User: The target is a CBS domain-containing protein from Nesterenkonia.

Target sequence: MTRDDALPTKLRELIHPVGHRISHTHGLESAARMLSETGADYIVITNMSDRAVGVVTDRDLDNLKESDPERWSFRRCASAVKTQPRLTVDDTVEDVLKVFDQQEVRPLLVHEGREVAGILRPTEVFQWCAEHRPSALDHLARHVAQ

Starting binder sequence: LPPEARGLSPAGQRRYLRDYRRRLHKLLRLYPPKVSREQVRRIAEIAVRKGLSLSEVLRRSIAAEPAGLTIEEFIEALAA

Folding the sequences together gives this model.
């Protein structure tokens, strides 16, 4: 390991409260309408207990429209829930950089114990990299732009 | 023009610009405010003309948020 890290930043410092929400039982057309009307970059999917279980983005919807143009609007938000690594407030930005290096760069839920503590947006990670790790920012930009 | 585009034919340069716009859109859609495809086109044309990499455009976009710039103000600043 040759990186020079003076102070690990924990995700607790970067997450925001969950914003826009939609029940997993609602249709994806409703999620698309909400994204369009609010200008938000993501919506959090909740289950019957009002717990956050996933995130849907404009890119997720674009992909579904392309792959299933005649049926995407009939699908419920539950079908859009993607597997993500379990992240906690005590994990670090470097842990997230590994996730982004191996998977799609997207908003991620962050947990404290059994509860969702908030959402980590790519914006916050990019801003952290710009300030503390410019080479990581360059790498992320190339990865995303592929 | 950036170095990797200078030796290209006019058709190659148009293809380079189309690809740059596609990649830039992927990058800028990760966070608000949402940019239109027309705004992405304008940003890409300026950036390619000035020889800016995607990373440099991203870096400037990140810097613009604390300054409170709208997308149109960012485009003006990028062009200056």
């Amino acid at each position: 390991m040759t990186r020079d890290d003076a102070l690990p930043t924990k995700l607790r410092e970067l997450i925001h409260p969950v914003g826009h929400r939609i029940s997993h039982t609602h249709g994806l057309e409703s999620a698309a309408r909400m994204l369009s009307e609010t200008g938000a970059d993501y919506i959090v999917i909740t289950n019957m207990s009002d717990r956050a279980v996933g995130v849907v983005t404009d890119r997720d919807l674009d992909n579904l429209k392309e792959s299933d143009p005649e049926r995407w609007s009939f699908r419920r938000c539950a079908s859009a829930v993607k597997t993500q690594p379990r992240l906690t407030v005590d994990d670090t930005v470097e842990d997230v950089l590994k996730v982004f290096d191996q998977q799609e760069v997207r908003p991620l839920l962050v947990h404290e114990g059994r509860e969702v503590a908030g959402i980590l947006r790519p914006t916050e990670v990019f801003q952290w990299c710009a300030e503390h790790r410019p080479s990581a920012l360059d790498h992320l930009a190339r990865h995303v732009a592929q | 023009l950036p170095p990797e585009a200078r030796g290209l034919s006019p058709a190659g340069q148009r293809r380079y610009l189309r690809d740059y716009r596609r990649r830039l859109h992927k990058l800028l859609r990760l966070y608000p405010p949402k940019v239109s495809r027309e705004q992405v086109r304008r940003i890409a044309e300026i950036a390619v003309r000035k020889g800016l990499s995607l990373s440099e455009v991203l870096r400037r976009s990140i810097a613009a948020e604390p300054a409170g710039l709208t997308i149109e103000e960012f485009i003006e600043a990028l062009a200056a």

Model: All structures and binding changes discussed here are computed predictions, not measurements.

User: Should I prioritize the P32A and K34A mutant when choosing which binders to make?

Model: No, deprioritize it; predicted binding falls. In this binder loop, P32 rests against the target's D41, while K34 forms a salt bridge with target D58, touches G39 and hydrogen-bonds to the backbone of L35 and A40. Neither alanine keeps a steady contact. Losing the lysine's charge and reach is a plausible cause, but the two mutations cannot be separated. The starting design remains the reference.

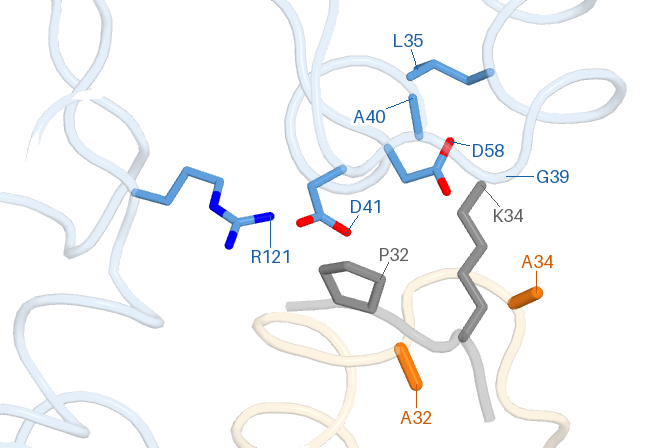
P32A and K34A near target L35, G39, A40, D41 and D58, with old side chains gray, new ones orange and target residues blue. Only one of the repeated predictions is pictured each time, with dashes for its possible hydrogen bonds; a bond that most other predictions lack is treated as absent in the text.

User: True or false: R23Y would outperform the reference in binding the target.

Model: False, it is predicted to underperform badly. R23, in the binder's first helix, lies against target A145. With tyrosine there, no reliable binding pose emerges. A rigid ring may fit poorly where a flexible chain sat, though one modest contact hardly explains so large a loss.

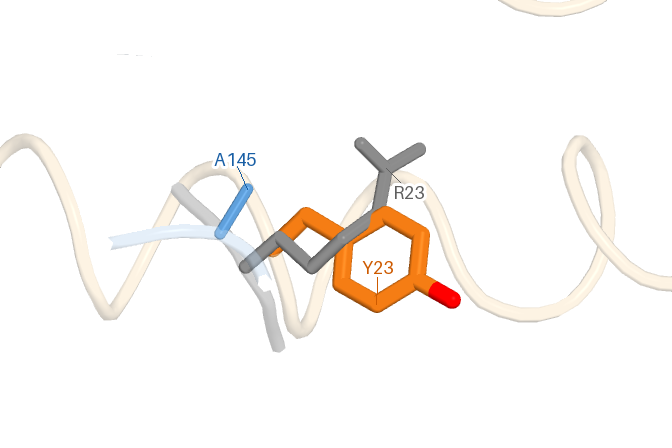
R23Y beside target A145.

User: Assume K26A is introduced. Is binding predicted to drop?

Model: Yes, it is predicted to drop. K26, also in the first helix, lies along target A145 and Q146 and hydrogen-bonds to the Q146 backbone. Alanine only grazes target V144, and binder P32 loses touch with target D41. Lysine's length and polar tip seem to suit this end of the target.

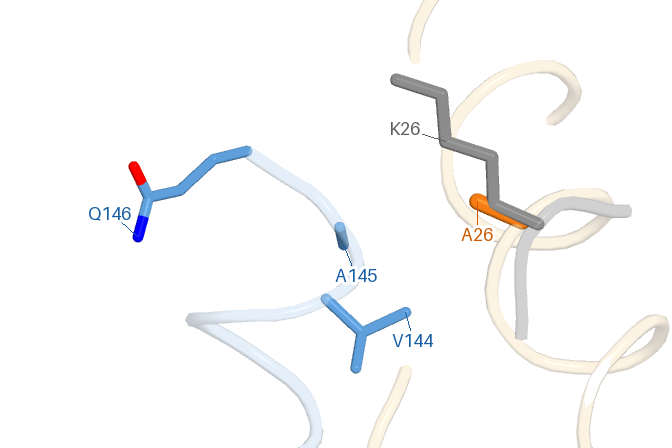
K26A with target V144, A145 and Q146.

User: Is it correct to say that L54M outperforms the reference?

Model: Incorrect; predicted performance is on par. In the binder's third helix, leucine and methionine alike only brush target A145, so this position probably contributes little. Binder P32 loses its contact with target D41 without evident cost. The reference stays.

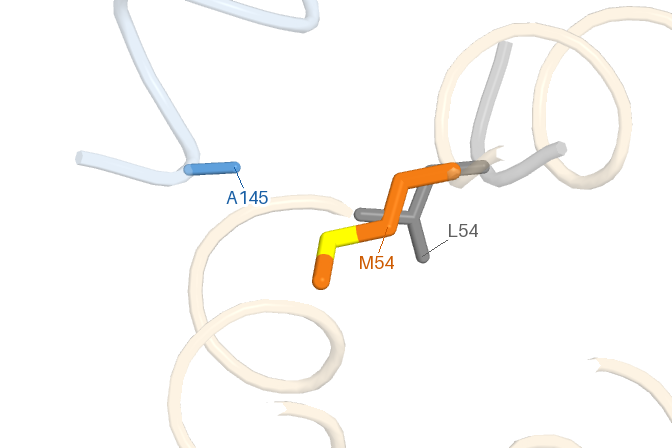
L54M near target A145.

User: Does R29H with Y31D reduce how well the binder holds onto the target?

Model: Yes, the predicted hold is greatly reduced. Binder R29, in the first helix, lies against target R59 and forms a salt bridge with target D62, while Y31, in the following loop, touches target T123. The mutant has no dependable pose. Replacing a ring with a short acid could be costly, but the histidine may share the blame.

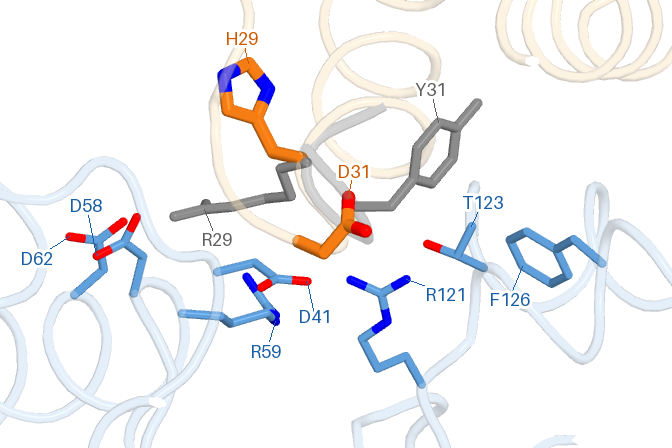
R29H and Y31D, laid onto the earlier design's pose, near target R59, D62, T123 and F126.

User: Should I prioritize P32H with L58M?

Model: No, deprioritize it; binding is expected to fall. Histidine does not keep the binder proline's contact with target D41, and in the third helix, methionine meets target F126 where leucine met L137. Binder K34 and E65 also lose hydrogen bonds to target A40 and Q127, respectively, and binder S55 leaves target D138. Either mutation could be behind this loosening.

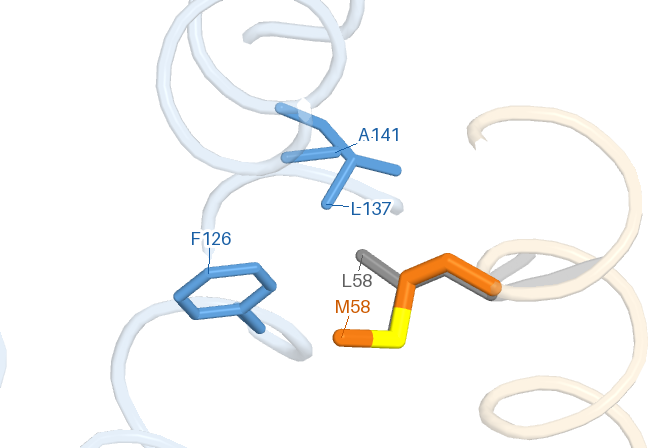
L58M among target F126, L137 and A141.

User: True or false: L54I would outperform the reference.

Model: False, the two are predicted to tie. The leucine's faint contact with target A145 disappears with isoleucine. Elsewhere, binder R29 gains a salt bridge with target D58, while binder P32 and K34 lose contact with target D41 and G39. Position 54 again looks peripheral, and the reference is unchanged.

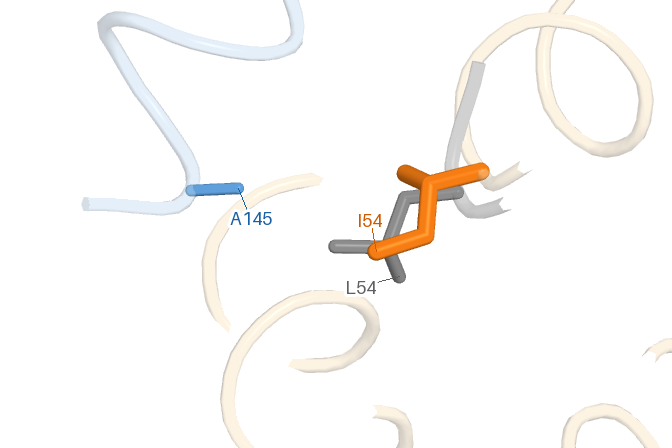
L54I near target A145.

User: Assume R29Q and Y31F are introduced together. Is binding predicted to drop?

Model: No, it is predicted to rise, and this mutant becomes the reference. Binder F31 keeps the tyrosine's contact with target T123 and adds F126. Q29 gives up the salt bridge and only skims target R59 and D62, while the backbone of binder K26 gains a hydrogen bond to target R59. Phenylalanine may suit the nonpolar surface at F126, and glutamine removes a positive charge beside a target arginine, but this pair alone cannot show which matters.

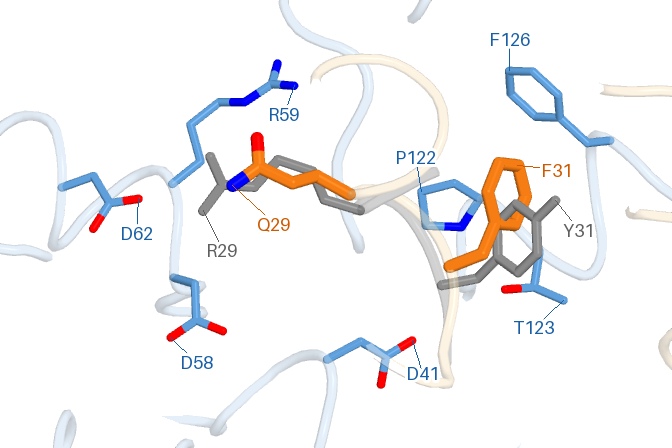
R29Q and Y31F with target R59, D62, T123 and F126.

User: Is it correct to say that adding R23W and L58F outperforms this new reference?

Model: Incorrect; it is predicted to underperform by a wide margin. In the reference, binder R23 touches target A145, and binder L58 sits against target F126 and L137. With both rings in place, no trustworthy pose is found. Tyrosine at 23 has the same effect alone, so tryptophan is a suspect, although phenylalanine could also crowd its site.

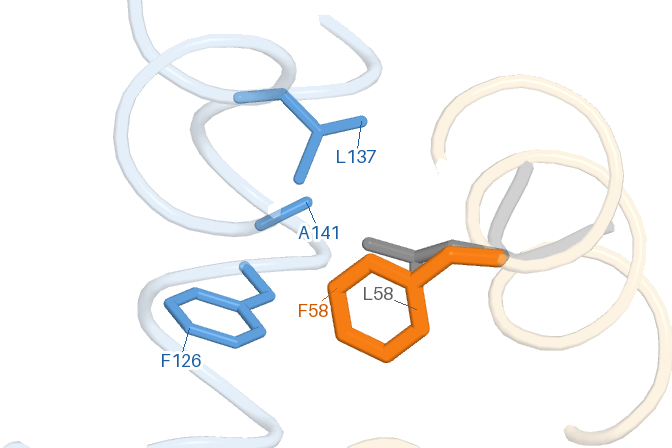
L58F among target F126, L137 and A141.

User: Does F31Y reduce the binder's hold on the target?

Model: Yes, the modelled hold is reduced. Tyrosine keeps the contacts with target T123 and F126 and even adds a hydrogen bond to Q127, but binder K26 loses its backbone bond to target R59, and binder P32 leaves target D41. Since Q29 is retained, this isolates a preference for phenylalanine. Perhaps the new bond does not repay the cost of taking the hydroxyl out of water.

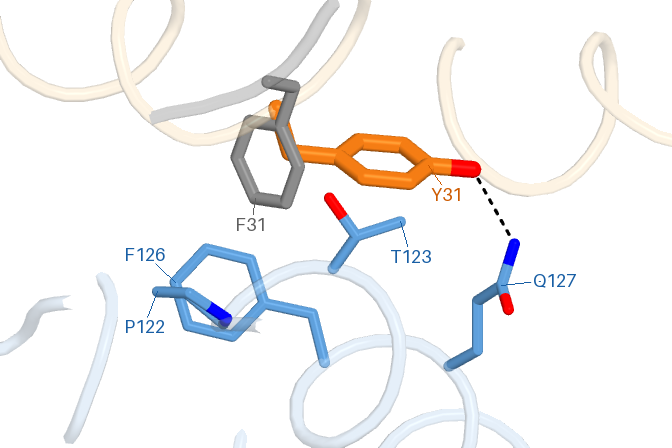
F31Y with target P122, T123, F126 and Q127.

User: Should I prioritize F31E?

Model: No, deprioritize it; predicted binding falls sharply. The binder's phenylalanine sits firmly against target T123 and F126, whereas glutamate scarcely reaches them. This patch appears to want a nonpolar ring, which also fits the poor result for the mutant carrying aspartate here.

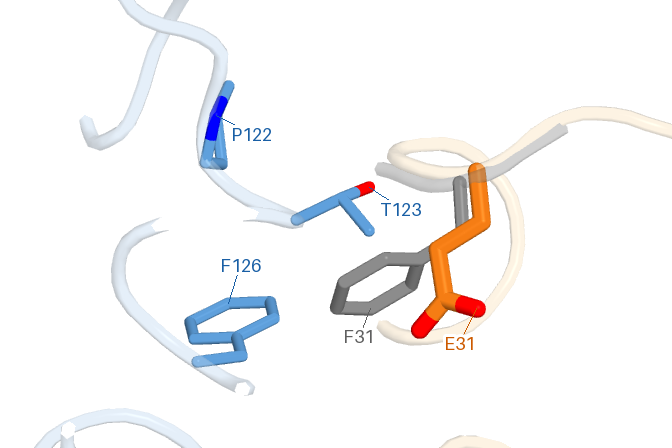
F31E with target P122, T123 and F126.

User: True or false: L27F with L54I would outperform the reference.

Model: False, it is expected to underperform severely. Binder L27, in the first helix, nestles against target A141 and V144. Phenylalanine keeps V144 but trades A141 for F126, I54 makes no lasting contact, and the bond from binder K26 to target R59 is lost. Because L54I alone is neutral in the starting design, L27F is the likelier cause, possibly through excess bulk.

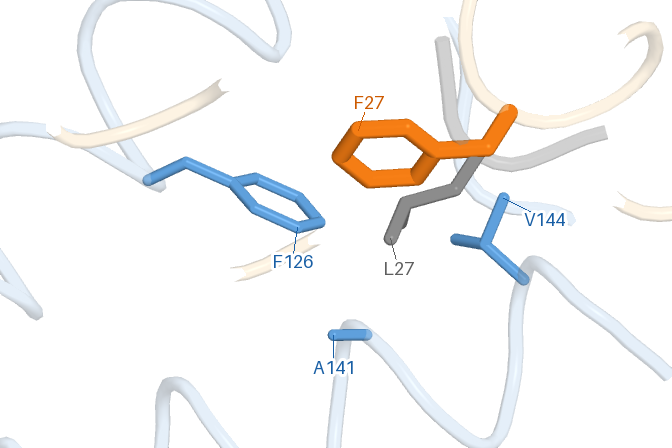
L27F among target F126, A141 and V144.

User: Assume L30S is introduced. Is binding predicted to drop?

Model: Yes, a drop is predicted. Binder L30, in the first helix, fits into a hydrophobic cluster of target V105, F126 and V144. Serine makes only glancing contacts with target D41, R59, T123 and V144. It is probably too small and polar to fill that space.

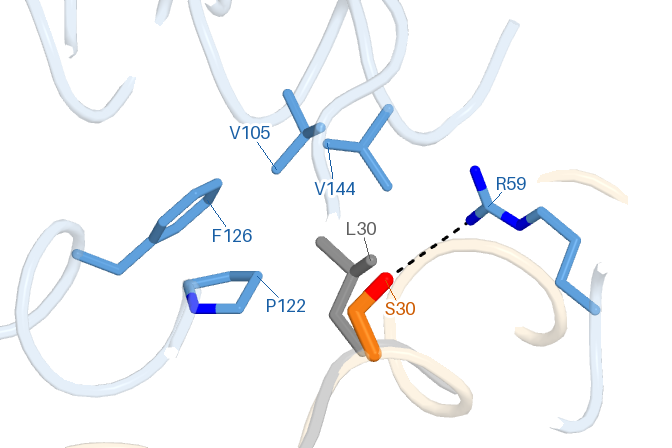
L30S with target V105, P122, F126 and V144.

User: Is it correct to say that R23K with S55R outperforms the reference?

Model: Incorrect; it underperforms heavily in the predictions. Binder R23 contacts target A145, and S55, in the third helix, lightly touches target D138 and A141. The mutant yields no credible pose. Arginine might be expected to pair with D138, but it could be too large there, or lysine may be a poor substitute at 23 despite its matching charge.

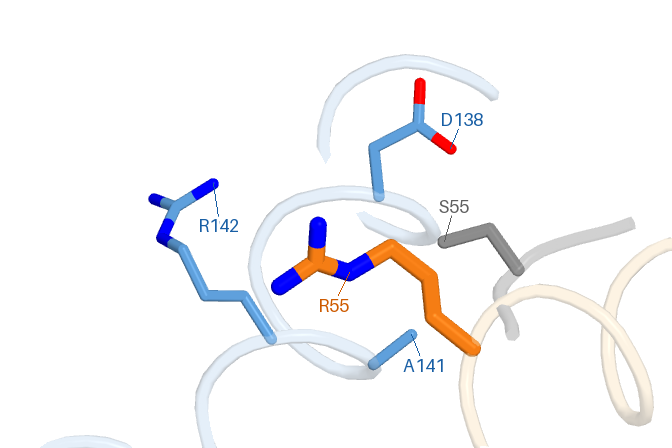
S55R near target D138, A141 and R142.

User: Does K26W reduce how well the binder holds on?

Model: Yes, the predicted hold is much weaker. In the reference, binder K26 hydrogen-bonds through its backbone to target R59. Tryptophan instead leans on target R59 and V144. Binder R23 gains a bond to the backbone of target A145, but binder L27 and P32 lose contact with target A141 and D41. The ring may displace its neighbours; with alanine also worse, a long, slender side chain seems preferable.

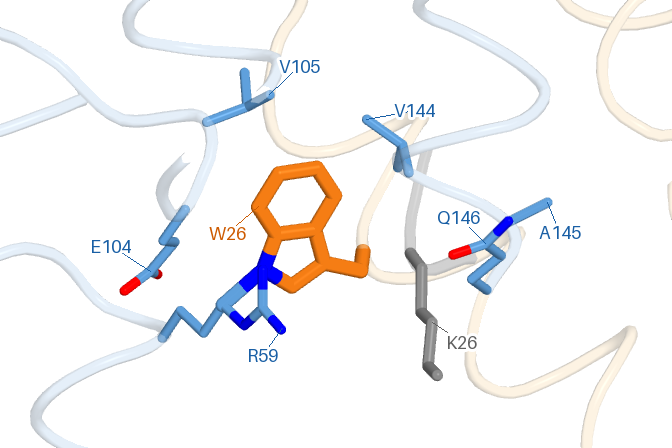
K26W with target R59, V144, A145 and Q146.

User: Should I prioritize L58V?

Model: Yes, prioritize it; predicted binding rises, making this the reference. The binder's valine keeps the contact with target F126 but gives up L137, and the bond from binder K26 to target R59 disappears. These losses do not explain the gain. A smaller side chain may let the third helix settle more comfortably, consistent with the poorer double mutants carrying methionine or phenylalanine here.

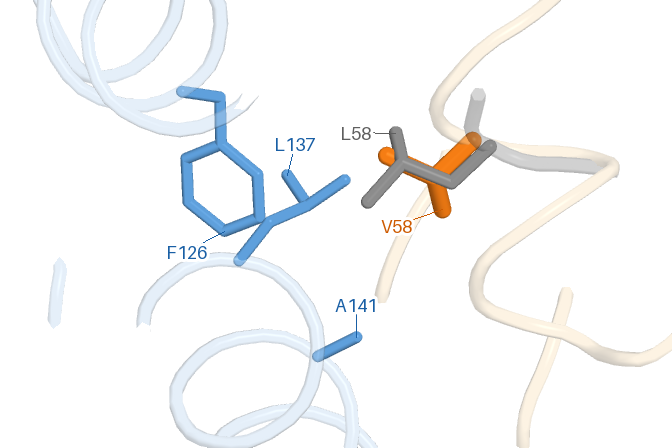
L58V among target F126, L137 and A141.

User: Which design is best overall, and what does this target want from a binder?

Model: The best design carries R29Q, Y31F and L58V, and is predicted to bind far better than the start, with a confidently modelled interface.

Its sequence is: LPPEARGLSPAGQRRYLRDYRRRLHKLLQLFPPKVSREQVRRIAEIAVRKGLSLSEVVRRSIAAEPAGLTIEEFIEALAA

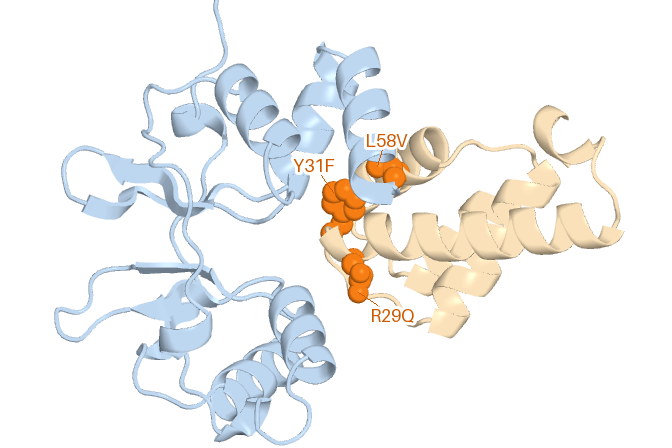
The whole final complex, with the target pale blue, the binder pale orange and the R29Q, Y31F and L58V side chains as orange spheres.

The predictions favor a well-fitted hydrophobic core around target F126 and V144. On the binder, that means leucine at 27 and 30, phenylalanine at 31 against target P122, T123 and F126, and a compact valine at 58. Binder I62 also contacts target F126 and Q127, though no mutant tests it.

Around that core, they favor keeping long, positively charged binder residues: R23 and K26 by target A145, and K34, which pairs with target D58 and bonds to the L35 backbone. The evidence for K34, like that for P32 and the small S55, comes only from double mutants. Binder E65 forms a salt bridge with target R121 but is untested. Position 29 can do without its salt bridge, and 54 tolerates methionine or isoleucine.

They weigh against rings at binder positions 23, 26 and probably 27, alanine at 26, serine at 30, and an acid or tyrosine's hydroxyl at 31. Here, added bulk or an extra hydrogen bond is no guarantee of stronger predicted binding.